A phenylalanine on a helix, with a tyrosine beside it, marks the site this antibody Fv faces on the competence protein ComFB from Piscirickettsiaceae. Every structure and binding effect described here is computed, not measured.

Target: MAMDTVHNYYERLIFNEIKEKYGDNIDENQAADMACIALNRIAPRYIRYDIDMSFYMSTDEHWEIQKRVTKAVKKAYKKVKD

Starting design: VH: QVQLQESGPGLVKPSETLSLTCTVSGGSISLFIDSLGWIRQPPGKGLEWIGSIHFAGFTLYNPSLKSRVTISVDTSKNQFSLKMNSMTAADTAVYYCARERLTKKKKKKKERGGLDTYWGQGTLVTVSS VL: QSALTQPPSVSGAPGQRVAISCTGSSAEIRLSKFLHWYQQLPRTAPKLLIYGVSNRASGVPDRFSGSQSGTSASLVITGLQPEDEADYFCQSIDAETYALVFGTGTKVTVL

This is the structural model for those sequences.
């Protein structure tokens, strides 16, 4: 369904960062809390297809998105551990 | 000194499933800045892209192979894998794993995006009765 | 299915200039940041020479250059040397399917 494709581009990026960098140090509830905290720290980018954004995005823009995700998830981790 | 190495069987029977693993050493995998791919080359012929896990972690497949190919990654093991079902003699080829990494390159006082690539040495997979 | 067509072979004497064309539909060529050239020496994996039409990869001599005009791309080797004898492949992306597409390959022979 067309509406099922609508999502925030940052969702997959944030979920992957949480799992790959912090997964060994957190439980499922902490991961979910981190996702909420991190997603709320980044202005959403609603799109239908990740591939369109990824292929047309400049390398500089790609690096900036990586920095935003890394920073937001790091701050979320500190919040769930304090 | 990033290195990629394919591992898996060199001989597969017709109709069976090929499983290959690529191990990355000398560095880590990043789903944000890496594209991780599988490419094959029949002996004496050209290169055919099989599929990739593209930057930001979504997977793309060659449309002609999509129905029988699965690519996966385990970043904690620095490995990514290929499964290809229903092998036939036409699938005999050297199979390569490859990583493309987005980099920052300095050029004339500006920091600009660049690309580094790393390929495995390749592994011959023969499909024969 | 998308295809990128290259001449099967080109040749030149040492010191000369050779050019290799890569031609496809406008969909494949319009994504020029994905237009790459690879060199493949016998029994080895391909090596990136040029990325994004004209950017030389690290360690690639400046006698290798790339360009694009419309639906056609070109790799030029000036000052041809014996070690340049290899197969050369272009690569791009089908803009409609996002599939990676390799060219048919060109064997460069140094006379």
């Amino acid at each position: 369904m067309a509406m099922d494709t609508v999502h925030n581009y940052y969702e997959r990026l944030i979920f992957n960062e949480i799992k790959e960098k912090y997964g060994d140090n957190i439980d499922e509830n902490q991961a979910a809390d981190m996702a909420c905290i991190a997603l709320n720290r980044i202005a959403p980018r609603y799109i239908r297809y990740d591939i369109d954004m990824s292929f047309y995005m400049s390398t500089d823009e790609h690096w900036e998105i990586q920095k935003r995700v890394t920073k937001a998830v790091k701050k979320a981790y500190k919040k769930v551990k304090d | 000194q990033v290195q990629l190495q394919e591992s898996g069987p060199g001989l597969v029977k017709p109709s069976e499933t090929l499983s290959l693993t690529c191990t990355v050493s000398g560095g880590s995998i990043s789903l944000f800045i890496d594209s991780l791919g599988w490419i094959r080359q029949p002996p004496g012929k050209g290169l055919e892209w099989i599929g990739s896990i593209h930057f930001a972690g979504f997977t793309l497949y060659n449309p002609s192979l999509k129905s029988r190919v699965t690519i996966s990654v385990d970043t904690s093991k620095n490995q990514f894998s290929l499964k290809m079902n229903s092998m036939t003699a036409a699938d005999t080829a050297v199979y390569y794993c490859a990583r493309e990494r987005l980099t920052k390159k300095k050029k004339k006082k500006k920091e600009r995006g660049g690309l580094d690539t790393y390929w495995g040495q390749g592994t011959l997979v023969t499909v024969s009765s | 299915q998308s295809a990128l067509t290259q001449p099967p072979s080109v040749s030149g004497a040492p010191g000369q200039r050779v050019a290799i064309s890569c031609t496809g539909s406008s969909a494949e060529i319009r994504l020029s940041k994905f237009l790459h050239w690879y060199q493949q020496l016998p029994r080895t994996a391909p090596k990136l020479l040029i990325y994004g039409v004209s950017n030389r990869a690290s360690g690639v001599p400046d006698r290798f250059s790339g360009s694009q005009s419309g639906t056609s791309a070109s790799l030029v080797i000036t000052g041809l040397q014996p070690e340049d004898e290899a197969d050369y492949f272009c690569q791009s992306i089908d803009a409609e399917t996002y599939a990676l597409v390799f060219g048919t390959g060109t064997k460069v022979t140094v006379l």

Numbering runs sequentially along each chain. Antibody residues are marked heavy or light, and the starting design is the current lead until a variant surpasses it.

The first trial changes light leucine 31 to glutamate, with no predicted consequence for complex formation. In CDR-L1, the leucine packs against target Tyr56, which the charged replacement only grazes. Hydrogen bonds appear and disappear elsewhere, perhaps evening the balance. The leucine stays.

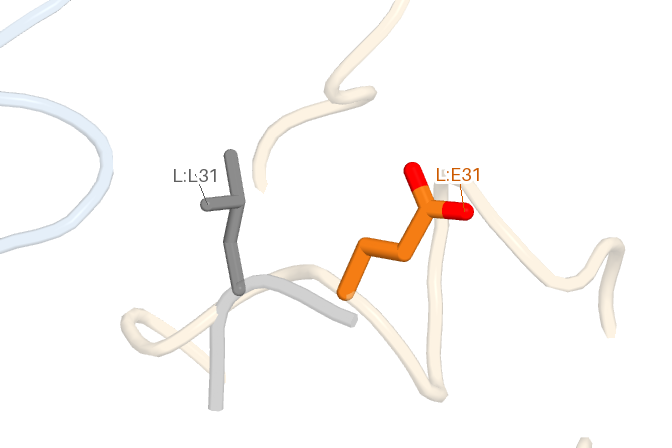
Light leucine 31 to glutamate, with no target residue near enough to draw; in close-ups, old side chains are gray, new ones orange and target residues blue. Throughout, dashed lines are the polar contacts of just the one model drawn; the description keeps to bonds found in a majority of the models.

The binder is next modified by heavy phenylalanine 58 to tyrosine, and its predicted affinity holds steady. Either ring in CDR-H2 lies against target Arg12, Asp50 and Ile51, although tyrosine gives up target Ser54. The added hydroxyl finds no hydrogen-bond partner, and the replacement is not kept.

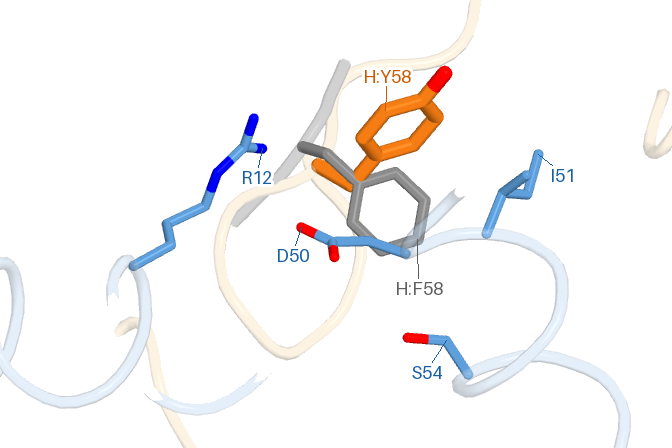
Heavy phenylalanine 58 to tyrosine, with target Arg12, Asp50, Ile51 and Ser54.

With light tyrosine 98 to aspartate introduced, predicted affinity rises sharply. The CDR-L3 tyrosine touches target Ile51 and Phe55 and hydrogen-bonds to target Asp52, while aspartate keeps only Ile51. These local losses do not explain the gain. The smaller side chain may let the antibody settle differently: light Lys33 loses hydrogen bonds, but CDR-H1 forms new ones to target Glu20 and Gln66. This variant becomes the current lead.

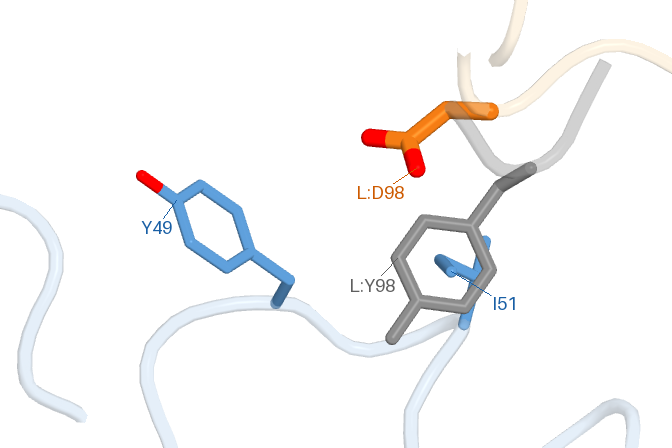
Light tyrosine 98 to aspartate, with target Tyr49 and Ile51.

The combined effect of heavy alanine 56 to serine, heavy leucine 60 to tryptophan and light lysine 33 to glutamate on predicted binding is strongly negative. No reliable complex emerges, so the new contacts are unknown. In the current lead, heavy Ala56 touches target Tyr9, heavy Leu60 packs against target Ile51 and Phe55, and light Lys33 lies along target Tyr56, Met57 and Ser58. Crowding or charge reversal could be responsible, and all three replacements are dropped.

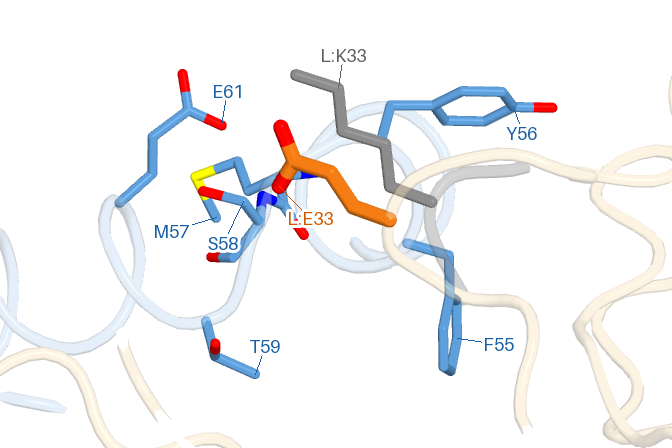
Light lysine 33 to glutamate, with target Phe55 through Thr59 and Glu61.

Next to the current lead, the variant with heavy arginine 112 to lysine, light arginine 30 to alanine and light lysine 33 to asparagine is predicted to bind far worse. Its placement is uncertain. It alters the heavy Arg112 salt bridge to target Asp60 and shortens light residue 33, whereas light Arg30 has no steady contact to lose. The causes cannot be separated, and the variant is set aside.

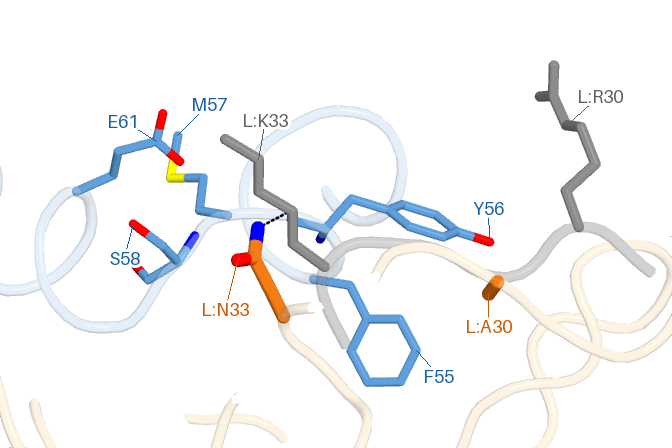
Light lysine 33 to asparagine and light arginine 30 to alanine, with target Phe55 through Ser58 and Glu61.

For heavy phenylalanine 32 to leucine, heavy glycine 57 to lysine and heavy phenylalanine 58 to tyrosine, the computed verdict is a greatly impaired binder. The model cannot place it with confidence. Heavy Phe32 ordinarily rests among target Leu13, Glu17, Gln66 and Val69, and the heavy Gly57 backbone bonds to target Arg12. Since the tyrosine was tolerated alone earlier, suspicion falls on the other two replacements, perhaps on a lysine brought close to an arginine. None is kept.

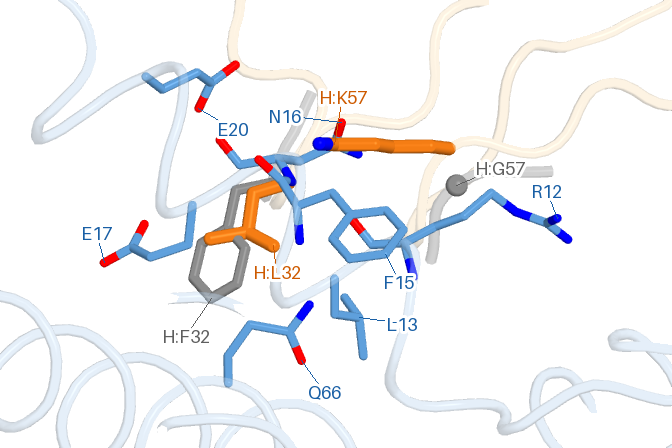
Heavy phenylalanine 32 to leucine and heavy glycine 57 to lysine, with target residues including Arg12, Leu13, Glu17 and Gln66.

The consequence of heavy leucine 60 to isoleucine for complex formation is a large predicted loss. Both isomers contact target Ile51 and Phe55 from CDR-H2, but light Ser32 and Lys33 lose their hydrogen bonds to the target Phe55 backbone, and heavy Glu111 loses its bond to target Trp63. Branching nearer the backbone may shift the fit enough to disturb these distant bonds. Leucine remains.

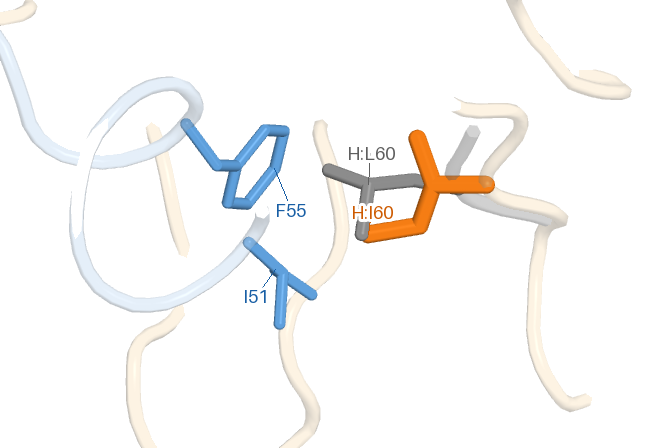
Heavy leucine 60 to isoleucine, with target Ile51 and Phe55.

The next trial modifies the binder through heavy isoleucine 29 to lysine, heavy serine 30 to lysine and light lysine 33 to leucine, and its predicted affinity falls steeply. Heavy Ile29 only brushes target Glu20, while heavy Ser30 hydrogen-bonds to it. Lysines might seem suited to that acid, but no dependable arrangement results, and the light-chain change confounds the test. The current lead stands.

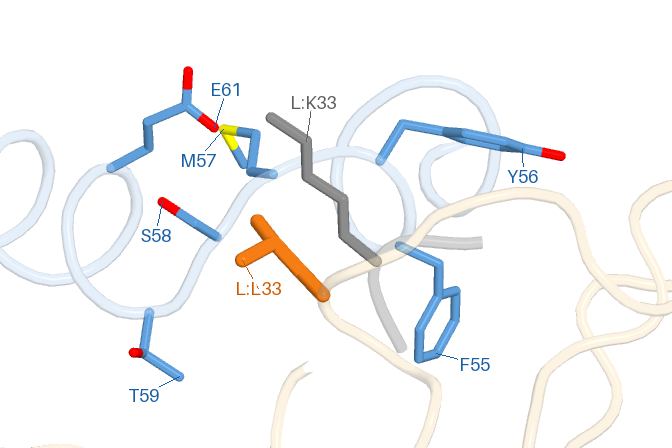
Light lysine 33 to leucine, with target Phe55 through Thr59 and Glu61.

With heavy glycine 57 to tryptophan, heavy glutamate 111 to tryptophan and light lysine 33 to tryptophan introduced, predicted affinity drops sharply. Heavy Glu111 in CDR-H3 normally hydrogen-bonds to target Trp63 and pairs with target Lys67. Tryptophan cannot supply that charge, and three bulky rings may be hard to accommodate, although no trustworthy structure is available to show it. The variant is discarded.

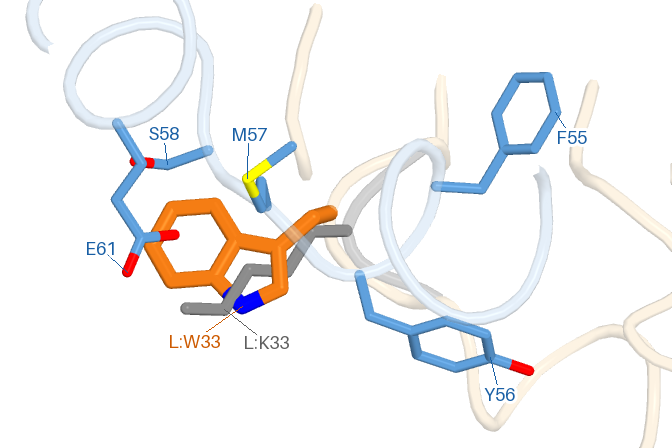
Light lysine 33 to tryptophan, with target Phe55 through Ser58 and Glu61.

The effect of heavy leucine 60 to threonine, heavy lysine 104 to leucine and light arginine 30 to asparagine on predicted binding is strongly negative. The binding geometry is unresolved. Heavy Lys104 normally packs against target Trp63, so that contact is at risk. Threonine also shares isoleucine's early branching, making heavy position 60 a plausible but unproven culprit. Nothing is carried forward.

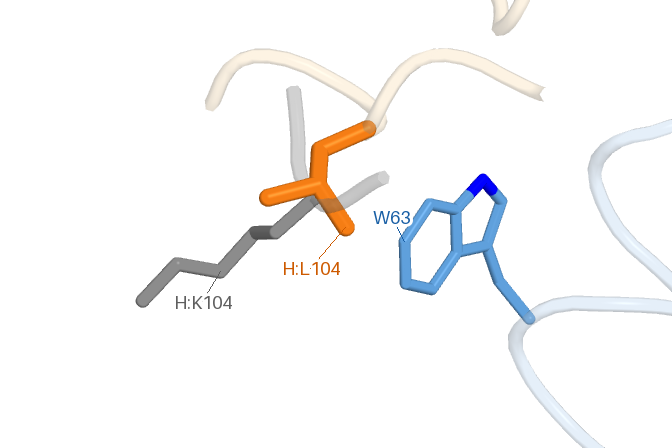
Heavy lysine 104 to leucine, with target Trp63.

Compared with the current lead, the heavy phenylalanine 32 to asparagine variant is predicted to bind better. The CDR-H1 ring's contacts with target Glu17, Gln66 and Val69 go. Asparagine still touches target Leu13 and adds hydrogen bonds to its backbone and to target Asn16. A short amide appears to suit these polar groups, and the variant becomes the current lead.

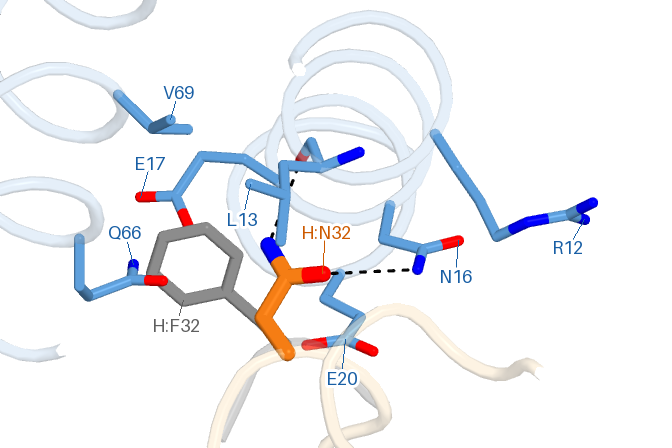
Heavy phenylalanine 32 to asparagine, with target residues including Leu13, Asn16, Glu17, Gln66 and Val69.

For heavy alanine 56 to glycine, heavy threonine 103 to valine and light isoleucine 93 to leucine, the computed verdict is an improved binder. Heavy residue 56 stops touching target Leu13 and moves its backbone hydrogen bond from target Arg12 to Asn16. Light residue 93, in CDR-L3, keeps target Phe55 and trades Ile51 for Tyr56. Heavy residue 103 scarcely reaches target Trp63 in either form. The credit cannot be divided, and all three enter the current lead.

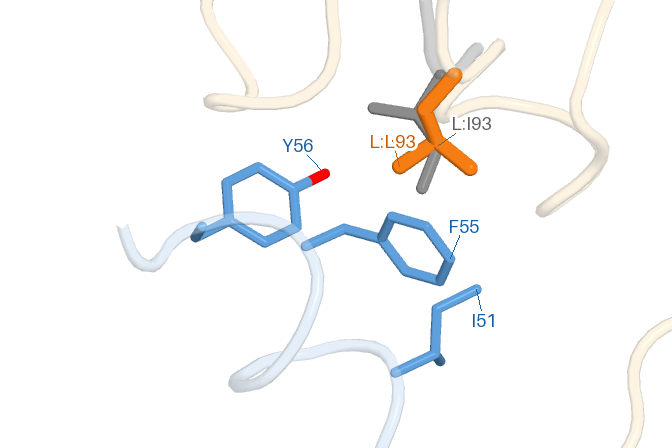
Light isoleucine 93 to leucine, with target Ile51, Phe55 and Tyr56.

The consequence of heavy glycine 57 to phenylalanine for complex formation is a predicted loss. The backbone bond to target Arg12 survives and the ring adds packing against target Arg12 and Leu13, but heavy Gly56 loses its bond to target Asn16. This stretch of CDR-H2 may need glycine's small size or flexibility, consistent with the earlier variants carrying lysine or tryptophan here. Glycine stays.

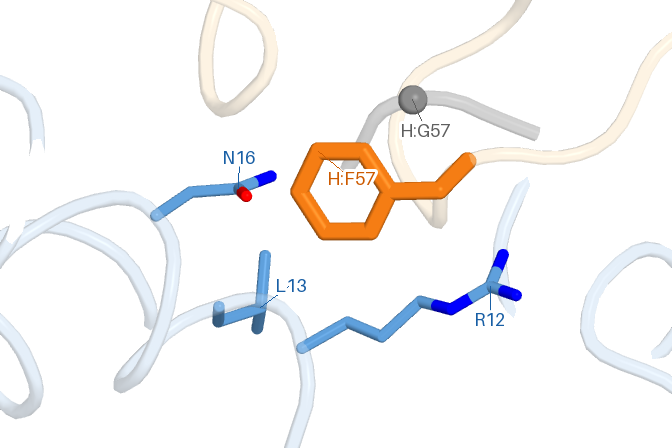
Heavy glycine 57 to phenylalanine, with target Arg12, Leu13 and Asn16.

When the binder is modified through heavy asparagine 32 to phenylalanine, heavy leucine 102 to arginine and heavy arginine 112 to tyrosine, its predicted affinity falls greatly. The restored ring regains its packing but forfeits the amide's hydrogen bonds. Heavy Leu102 spans target Thr59, His62 and Trp63, whereas arginine engages only His62. The tyrosine cannot form a salt bridge with target Asp60, and heavy Glu111 loses its bonds to target Trp63 and Lys67. The damage may be shared, and the current lead is unchanged.

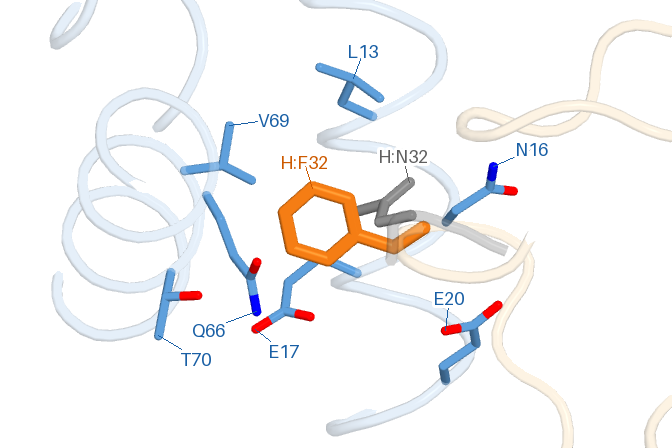
Heavy asparagine 32 to phenylalanine, with target residues including Leu13, Asn16, Glu17, Gln66 and Val69.

With light leucine 93 to tyrosine introduced, predicted affinity holds steady. Both side chains pack against target Phe55 and Tyr56, suggesting that this aromatic pair accepts a ring as readily as an aliphatic partner. Leucine is retained.

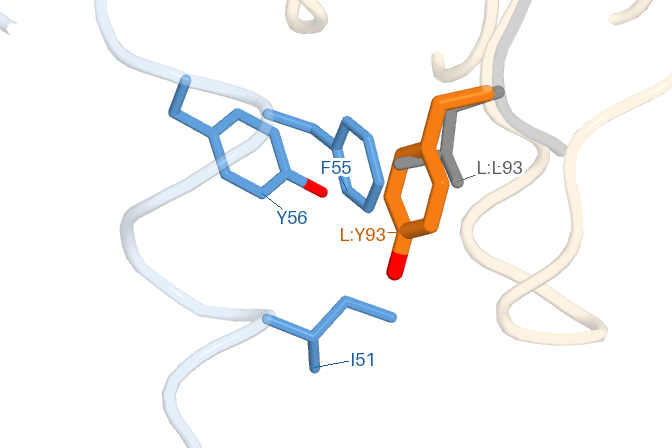
Light leucine 93 to tyrosine, with target Ile51, Phe55 and Tyr56.

The effect of heavy asparagine 32 to glutamine on predicted binding is negative. Glutamine preserves the interactions with target Leu13 and reaches target Gln66, but misses the hydrogen bond to target Asn16. Its extra methylene probably carries the amide out of position, and asparagine stays.

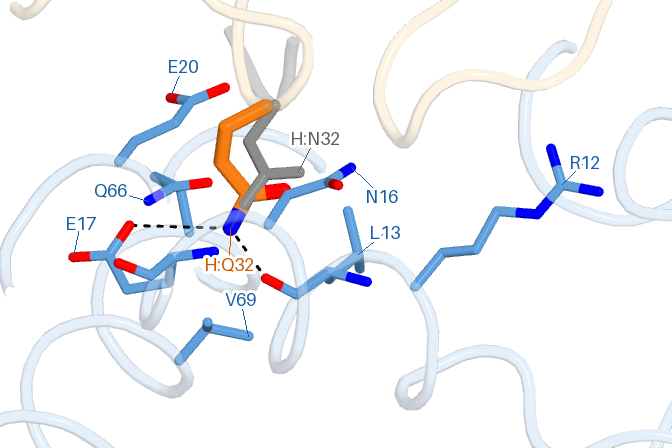
Heavy asparagine 32 to glutamine, with target residues including Leu13, Asn16 and Gln66.

Next to the current lead, the heavy arginine 112 to asparagine variant is predicted to bind about equally well. Asparagine still packs against target Asp60 from CDR-H3, but without the salt bridge, which therefore seems dispensable. The replacement is not adopted.

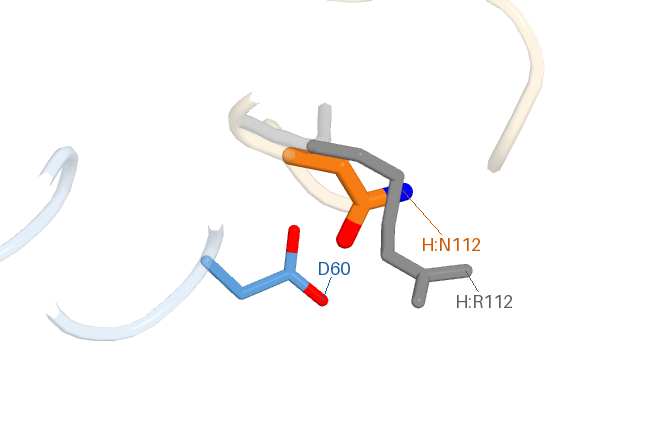
Heavy arginine 112 to asparagine, with target Asp60.

The best design overall carries light Asp98 and Leu93 with heavy Asn32, Gly56 and Val103. It has a confidently modelled interface and is predicted to bind far better than the starting design.

Final design: VH: QVQLQESGPGLVKPSETLSLTCTVSGGSISLNIDSLGWIRQPPGKGLEWIGSIHFGGFTLYNPSLKSRVTISVDTSKNQFSLKMNSMTAADTAVYYCARERLVKKKKKKKERGGLDTYWGQGTLVTVSS VL: QSALTQPPSVSGAPGQRVAISCTGSSAEIRLSKFLHWYQQLPRTAPKLLIYGVSNRASGVPDRFSGSQSGTSASLVITGLQPEDEADYFCQSLDAETDALVFGTGTKVTVL

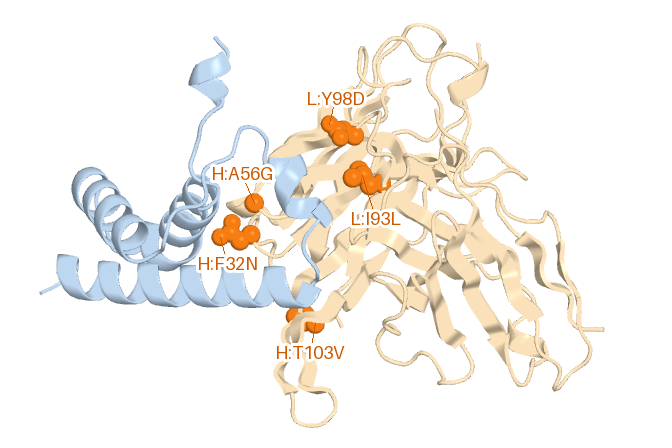
The final complex, with the target pale blue, the binder pale orange and side chains that differ from the start as orange spheres.

The predictions favor hydrophobic cover for target Ile51, Phe55 and Tyr56: leucine at heavy 60, an aromatic ring at heavy 58, and leucine or tyrosine at light 93. Nearby, light 98 does better as aspartate than as tyrosine. Along target Arg12, Leu13, Asn16 and Glu20, they favor hydrogen bonds from compact residues, namely heavy Ser30, Asn32, Gly56 and Gly57.

Heavy Leu102 and Glu111 engage target Trp63 and its neighbors, and light Lys33 lies along target Tyr56 through Ser58 and pairs with Glu61. These are prudent to keep, although each was replaced only alongside other changes. Heavy 112 need not be charged. The predictions discourage isoleucine at heavy 60, bulk at heavy 57 and a longer amide at heavy 32, where added or preserved packing comes at the cost of hydrogen bonds.